# Fitting a minibinder to the catalytic domain of rice PARP1

This site posed two chemical problems at once. An exposed strand edge offered backbone groups in need of hydrogen-bond partners, while the helices and sheet beside it formed a largely hydrophobic patch with a polar rim. The target was the catalytic domain of poly [ADP-ribose] polymerase 1 from Oryza sativa subsp. japonica, and the binder was an 87-residue miniprotein.

Target sequence: ESLDDKYKKLRCAITPLPHDCEDYKLVEKYLLNTHAPTHKEWSLELEEVFSLDRDGEFSKYSRYKNNLHNKMLLWHGSRLTNYVGILSQGLRIAPPEAPVTGYMFGKGLYFADLVSKSAQYCYVDRKNPVGLMLLSEVALGDMYELKKATSMDKPPRGKHSTKGLGKTVPLESEFAKWRDDVVVPCGKPVPASIKTSELMYNEYIVYNTSQVKMQYLLKVRFHHKR

Starting binder: MSEEVKKEIEELAEEFLKNPEKLEEIIEKLLDVLLKNKVKVEELKEAFREVIKKHGGEKAKELLELMRWVIVAYIAKGGGTDPVTLD

Computed backbone of the complex, before any changes:
Amino acid sequence: ESLDDKYKKLRCAITPLPHDCEDYKLVEKYLLNTHAPTHKEWSLELEEVFSLDRDGEFSKYSRYKNNLHNKMLLWHGSRLTNYVGILSQGLRIAPPEAPVTGYMFGKGLYFADLVSKSAQYCYVDRKNPVGLMLLSEVALGDMYELKKATSMDKPPRGKHSTKGLGKTVPLESEFAKWRDDVVVPCGKPVPASIKTSELMYNEYIVYNTSQVKMQYLLKVRFHHKR
Amino acid sequence: MSEEVKKEIEELAEEFLKNPEKLEEIIEKLLDVLLKNKVKVEELKEAFREVIKKHGGEKAKELLELMRWVIVAYIAKGGGTDPVTLD
Repeated sequence: ESLDDKYKKLRCAITPLPHDCEDYKLVEKYLLNTHAPTHKEWSLELEEVFSLDRDGEFSKYSRYKNNLHNKMLLWHGSRLTNYVGILSQGLRIAPPEAPVTGYMFGKGLYFADLVSKSAQYCYVDRKNPVGLMLLSEVALGDMYELKKATSMDKPPRGKHSTKGLGKTVPLESEFAKWRDDVVVPCGKPVPASIKTSELMYNEYIVYNTSQVKMQYLLKVRFHHKR
Repeated sequence: MSEEVKKEIEELAEEFLKNPEKLEEIIEKLLDVLLKNKVKVEELKEAFREVIKKHGGEKAKELLELMRWVIVAYIAKGGGTDPVTLD
């Protein structure tokens, strides 16, 4: 396999959105609306949105997009240094040899519906206050809903994802749609109807990387409060 | 991009091969050069490819990974409002 062939396999197109287009406005609303009240260390400013087109990702995702219901646009945050791998190879599930401790619902891909929950994982600081965040289209199907840690490597039969139920949720009456059938949970944080959960905020987990299509990369500035 | 800026980028890429433990320092210096001179991502790629031609095997792979990291960091620091292909 030539170096050029390996290089082409890692291709990801990154295209900035005009700030006045509908998609940018939706992403900005989602970011501005979904800051949880307990994350008081900083506020977030959206500086740029880039649409993503990673070679081969749509083809793998299309089976889930076409055949699985319950699709959502959901947050992921990570250290700047991890994005080279993420943009080149996609989001990846921890390998079998990695420890299971620290994964509340097992090894999978983890997403949030409140931006500030995911923004914690950017690990930016005052010296380097700009991070990257990711919005992914996630085909969730029927969710296995849980209120406490339960490790698994796949959902039970008949389920396609896991949802950890949080006590603070985005207000459902403010949800939007993206591309007709993808829910954008861009509602302000409100108390959930449930009261007994180990989780403060929702977590969404899938166990097959083909259930995810990365859609937007966000350049986000953190304004640290003292 | 001037030949002086291109050479500076190439020298920092060579420095990485000699001192990979200085990765963060080298990335910071590269970003400073790129931002100061408003280097386009395609110009950055050209400079790295010149260094990659001089080296083979594992060193070329390391340079490709550094280049990709620098592109992503450059976007984060404000250098990437044009369409970019990470390749």

At the start, the binder laid its fourth helix across the patch, using Leu64, Arg68, Trp69, Val72, Ile75 and Ala76. A loop then led into a short strand, where binder Val84 and Leu86 made backbone hydrogen bonds with target Ile14 and Cys12. Each design was made from the best one so far, the incumbent. All structures and binding effects here came from computation, not measurement.

## Design 1: Ala76Lys

Binder Ala76, on the fourth helix, rested against target Leu80 and Leu132. Swapped into the incumbent, the Ala76Lys change severely impaired predicted binding. The binder could no longer be placed reliably, probably because a long, charged side chain did not suit a hydrophobic spot that had held only a methyl group. The starting design remained the incumbent.

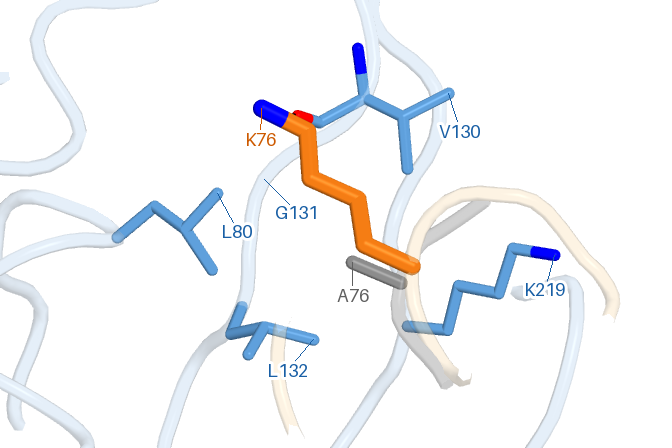
Ala76Lys beside target Leu80, Val130, Leu132 and Lys219, with the old side chain gray, the new one orange and target residues blue. These views use one predicted model apiece and draw its polar contacts as dashes; the discussion ignores those that don't recur across predictions.

## Design 2: Met67Tyr/Asp87Glu

Binder Met67, on the fourth helix, had no consistent partner on the target, and the terminal Asp87 only grazed target Arg11. In the Met67Tyr/Asp87Glu variant, the modelled association was far weaker than in the incumbent. No dependable arrangement of the complex emerged, so the contacts offered no explanation, and neither change could be blamed individually. Both were dropped.

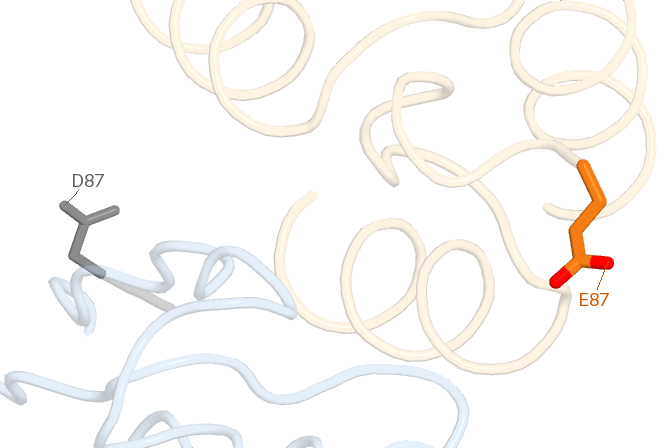
Asp87Glu, with the old binder laid onto the new pose and no target residue near enough to draw.

## Design 3: Trp69His/Thr81Lys

On the binder's fourth helix, Trp69 lay against target Thr81 and Val84, while the binder's own Thr81, in the loop, brushed target Pro16 and Glu48. When the Trp69His/Thr81Lys variant was assessed, its predicted binding was far stronger than the incumbent's, and it took over.

His69 kept the contact with target Val84, which binder Arg68 now also reached. Lys81 lay alongside target Glu48 and formed a salt bridge with it. A smaller ring may have let the helix settle, and the charge pair may have secured the loop, but this design alone could not divide the credit.

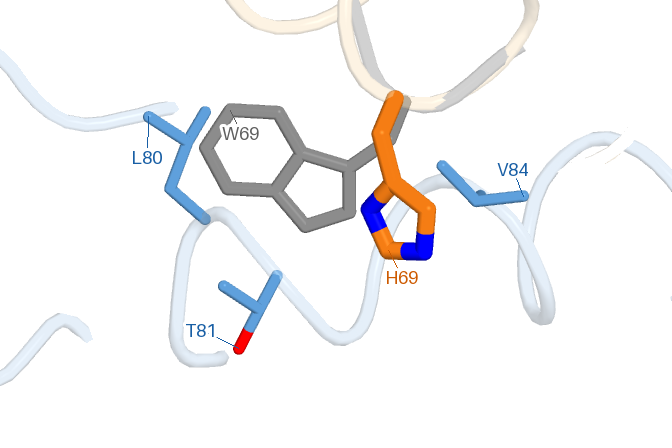
Trp69His with target Leu80, Thr81 and Val84.

## Design 4: Glu42Lys

Binder Glu42 sat on the third helix, without a lasting target contact. The prediction was that, should Glu42Lys be made, recognition of the target would deteriorate sharply. The lysine found no partner either. Elsewhere, binder Lys77 lost its hydrogen bond to target Asn128, while other contacts appeared, including binder Ile75 with target Ile14. These mixed shifts did not explain so large a loss, and the change was set aside.

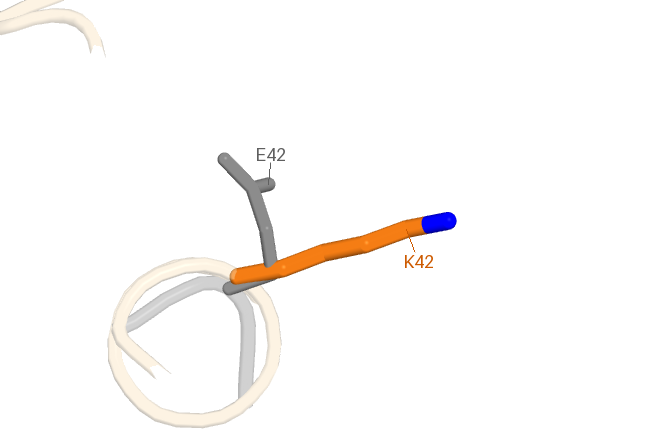
Glu42Lys, with no target residue close enough to be drawn.

## Design 5: Val84Trp

Binder Val84 paired its backbone with that of target Ile14 at the strand edge. Val84Trp was a large loss for predicted binding. The backbone bond survived and the indole leaned on Ile14, but along the binder's helix Leu64, His69 and Ala76 parted from target Tyr7, Val84 and Leu132, respectively, as other contacts formed. The bulky ring may have shifted the helix out of its preferred seat. Valine stayed.

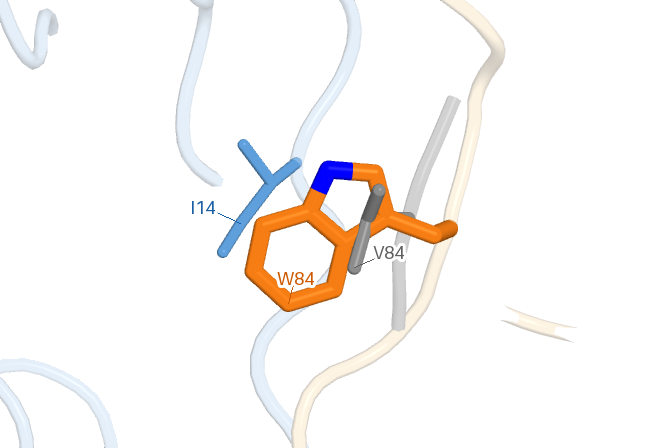
Binder Val84Trp next to target Ile14.

## Design 6: Thr85Met

Thr85, the next residue of the binder's strand, made only glancing contact with target Cys12 and Ala13. Against the target, the Thr85Met form was predicted to perform about on a par with the incumbent. Methionine spread over target Arg11, Cys12 and Ala13, but binder Leu64 left target Tyr7 and the hydrogen bond to target Asn128 disappeared. Gains and losses may have cancelled, and the incumbent stood.

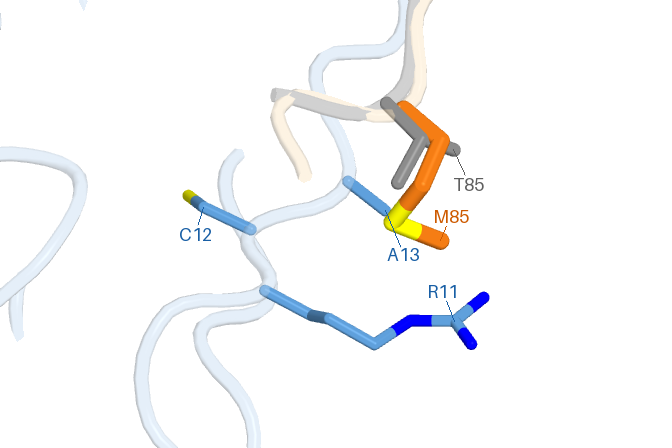
Thr85Met alongside target Arg11, Cys12 and Ala13.

## Design 7: Thr85Leu

The same lightly engaged threonine was next replaced by leucine. Introduced into the incumbent, Thr85Leu left computed binding essentially unaltered. Leucine touched target Arg11 and Ala13, and the backbone of binder Ala76 gained a hydrogen bond to target Lys219, while the polar links to target Asn128 and Glu48 were lost. Extra hydrophobic surface here apparently bought little, and threonine was retained.

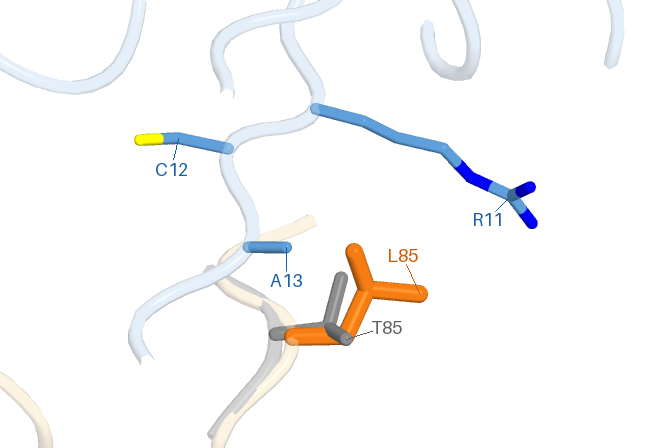
Thr85Leu alongside target Arg11, Cys12 and Ala13.

## Design 8: Leu86Tyr

Binder Leu86 bonded through its backbone to target Cys12 and set its side chain against target Leu87. In the Leu86Tyr variant, the predicted bond with the target was slightly stronger than in the incumbent. Tyrosine preserved the strand pairing, contacted target Cys12, Ile14, Val84, Leu87 and Ser88, and hydrogen-bonded to the backbone of target Val84. Bridging the target's strand and helix plausibly helped, though the return on so much new contact was small. The change was carried forward.

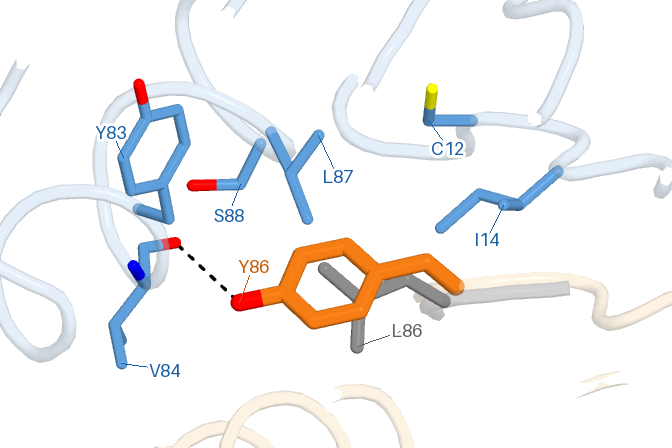
Leu86Tyr among target Cys12, Ile14, Tyr83, Val84, Leu87 and Ser88.

## Design 9: His69Trp

Binder His69 now touched target Thr81 and Val84, and His69Trp restored the original residue while leaving binder Lys81 in place. On assessment, this variant's modelled binding was far weaker than the incumbent's. The complex had no trustworthy geometry, so any crowding by the indole remained a guess. The result did suggest that histidine mattered in its own right, and it was kept.

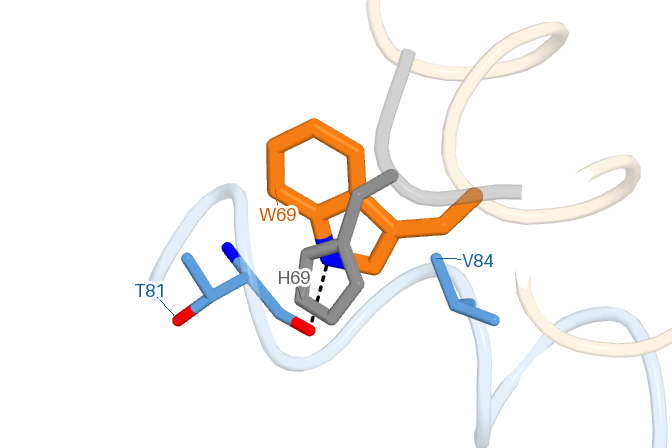
His69Trp facing target Thr81 and Val84.

## Design 10: Gly80Pro

Gly80, in the loop between the binder's helix and strand, just skimmed target Phe50. Were Gly80Pro made, recognition of the target was expected to improve, and this design became the incumbent. Proline made no persistent target contact, so direct interactions did not account for the gain. Its ring restricts the backbone, and it may have held the loop nearer its bound shape than flexible glycine could.

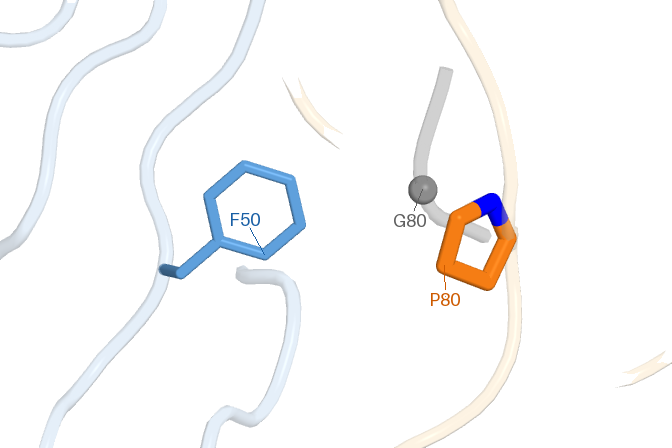
Gly80Pro near target Phe50.

## Design 11: Val41Tyr/Glu42Lys/Tyr86Leu

Binder Val41 and Glu42, on the third helix, had no stable target contacts, whereas Tyr86 spanned the target's strand and helix. Val41Tyr/Glu42Lys/Tyr86Leu was a gain for predicted binding, and all three changes were carried forward.

Tyr41 and Lys42 did not engage the target, and Leu86 returned to its backbone bond with target Cys12 and its contact with Leu87. Binder Ile75 and Val84 gained packing against target Ile14, and binder Ala76 against target Leu132, while binder Val72 withdrew from target Leu80 and Tyr83. A subtle reseating may have helped. Since Glu42Lys alone had fared badly and leucine had slightly trailed tyrosine, the effects seemed to depend on context, but Val41Tyr was never tried alone and could not be given the credit.

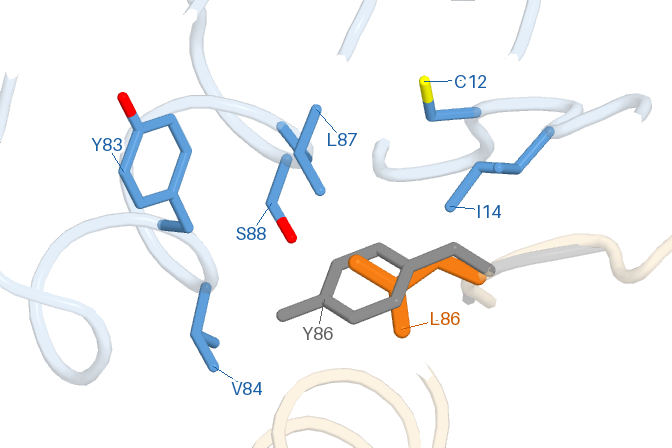
Tyr86Leu among target Cys12, Ile14, Tyr83, Val84, Leu87 and Ser88.

## Design 12: Pro83Tyr

Binder Pro83, in the loop just before the strand, nestled against target Thr15 and Pro16. Against the target, the Pro83Tyr form performed worse than the incumbent in the prediction. Tyrosine contacted target Ala13 instead, and new contacts along the binder's tail did not compensate. Proline probably supplied both a compact fit and a well-defined entry into the strand, and it stayed.

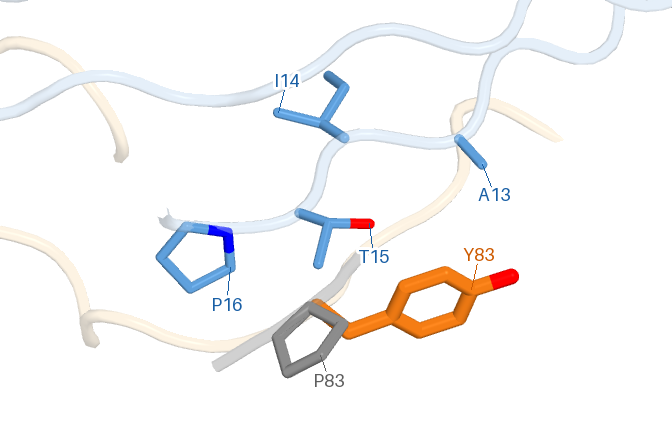
Pro83Tyr with target Ala13, Ile14, Thr15 and Pro16.

## Design 13: Arg68Thr

Arg68, on the binder's fourth helix, leaned on target Val84. Placed in the incumbent, the Arg68Thr change impaired modelled binding. Threonine still reached that valine, but binder Ile75 lost target Ile14, and new contacts arose near the target's amino terminus, including a salt bridge from binder Arg49 to target Asp4. The short, beta-branched residue, less suited to a helix, may have altered how the binder sat. Arginine was retained.

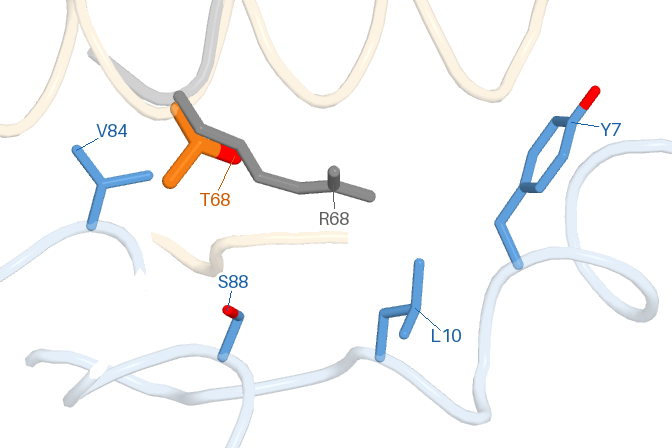
Arg68Thr with target Tyr7, Leu10, Val84 and Ser88.

## Design 14: Val72Met/Ala76Tyr/Thr85Phe

Binder Val72 met target Val84, binder Ala76 met target Leu80 and Leu132, and binder Thr85 lightly brushed target Arg11, Cys12 and Ala13. In the Val72Met/Ala76Tyr/Thr85Phe variant, computed binding was far weaker than in the incumbent.

Locally the changes looked productive. Met72 added target Leu87, Tyr76 added hydrogen bonds with target Val130 and Lys219, and Phe85 covered target Ala13. Yet binder Lys77 lost its bond to target Asn128, and the loop lost packing against target Glu48 and Pro16. Added bulk may have levered the loop away, although no single change could be held responsible. None was kept.

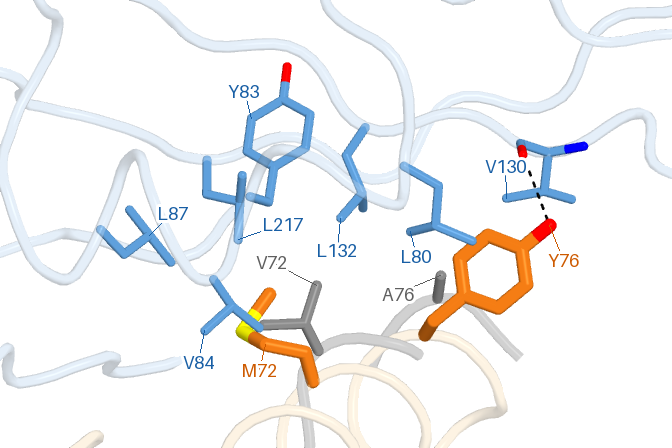
Ala76Tyr and Val72Met amid target Leu80, Val84, Leu87, Val130 and Leu132.

## Design 15: Val72Ile/Ile75Gln

On the fourth helix, binder Val72 contacted target Val84, and binder Ile75 lay against target Ile14 and Phe50. The Val72Ile/Ile75Gln variant was assessed next, and its predicted binding fell far below the incumbent's. Ile72 held the same partner, but Gln75 kept only Phe50, and the binder's strand lost its packing against target Ile14 and Leu87. A polar amide in this hydrophobic spot was a plausible cause, though extra bulk at position 72 could also have contributed. Both changes were discarded.

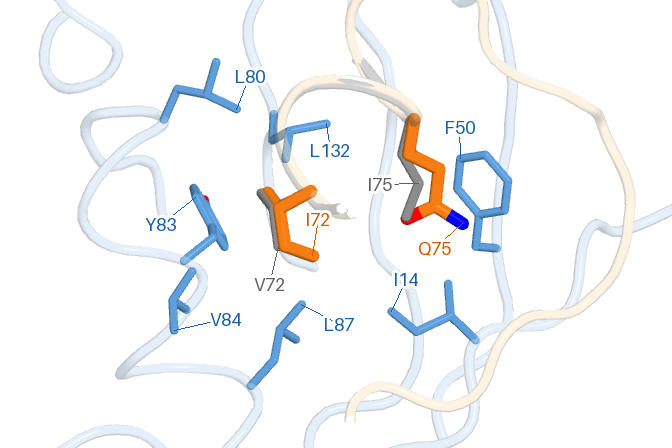
Val72Ile and Ile75Gln amid target Ile14, Phe50, Leu80, Val84 and Leu87.

## Design 16: His69Trp

His69Trp was tried again in the current incumbent, where the histidine touched target Val84. Should the change be made here, the calculation indicated, recognition would deteriorate. Tryptophan contacted target Thr81 and Val84, but binder Arg68 lost target Val84 and binder Ile75 lost target Ile14. The larger ring seemed to gain contact at its neighbours' expense, and histidine remained.

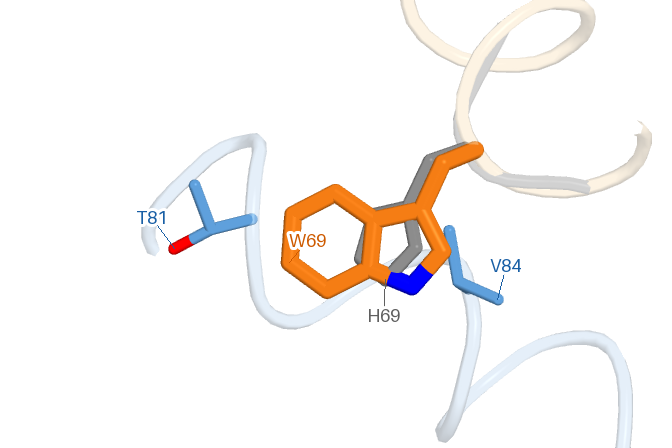
His69Trp beside target Thr81 and Val84.

## The resulting binder

The best overall was design 11, predicted to bind far better than the start and modelled with a confident interface. It carried Val41Tyr/Glu42Lys/Trp69His/Gly80Pro/Thr81Lys.

Final binder: MSEEVKKEIEELAEEFLKNPEKLEEIIEKLLDVLLKNKVKYKELKEAFREVIKKHGGEKAKELLELMRHVIVAYIAKGGPKDPVTLD

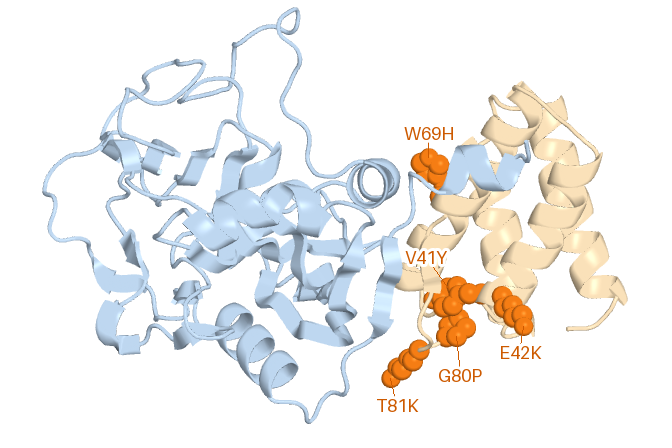
The whole final complex, with the target pale blue, the binder pale orange and side chains that differ from the start as orange spheres.

## What this target wants from a binder

The predictions favored a closely seated helix joined to a short pairing strand. On the helix, binder Lys61 and Leu64 covered target Tyr7, while binder Arg68, His69 and Val72 gathered around target Val84. Arginine was preferred to threonine at 68, and histidine to tryptophan at 69. The best design kept hydrophobic Ile75 against target Ile14 and Phe50, small Ala76 against target Leu80 and Leu132, and Lys77 as a hydrogen-bond donor to target Asn128.

In the binder's loop, the predictions favored proline at 80 and 83. Lys81 complemented target Glu48, although its contribution was never isolated. On the strand, binder Val84 and Leu86 supplied the backbone bonds to target Ile14 and Cys12. Position 86 also accepted tyrosine, and position 85 was indifferent among threonine, methionine and leucine.

The predictions argued against lysine at binder position 76, tyrosine at 83 and tryptophan at 84, and, less certainly because the changes came in groups, against extra bulk at 72 and 76 or polarity at 75. Changes outside the interface, such as Glu42Lys, had to be judged in context. Larger side chains often gained local contacts without improving predicted binding, and what seemed to count was that helix, loop and strand all stayed seated together.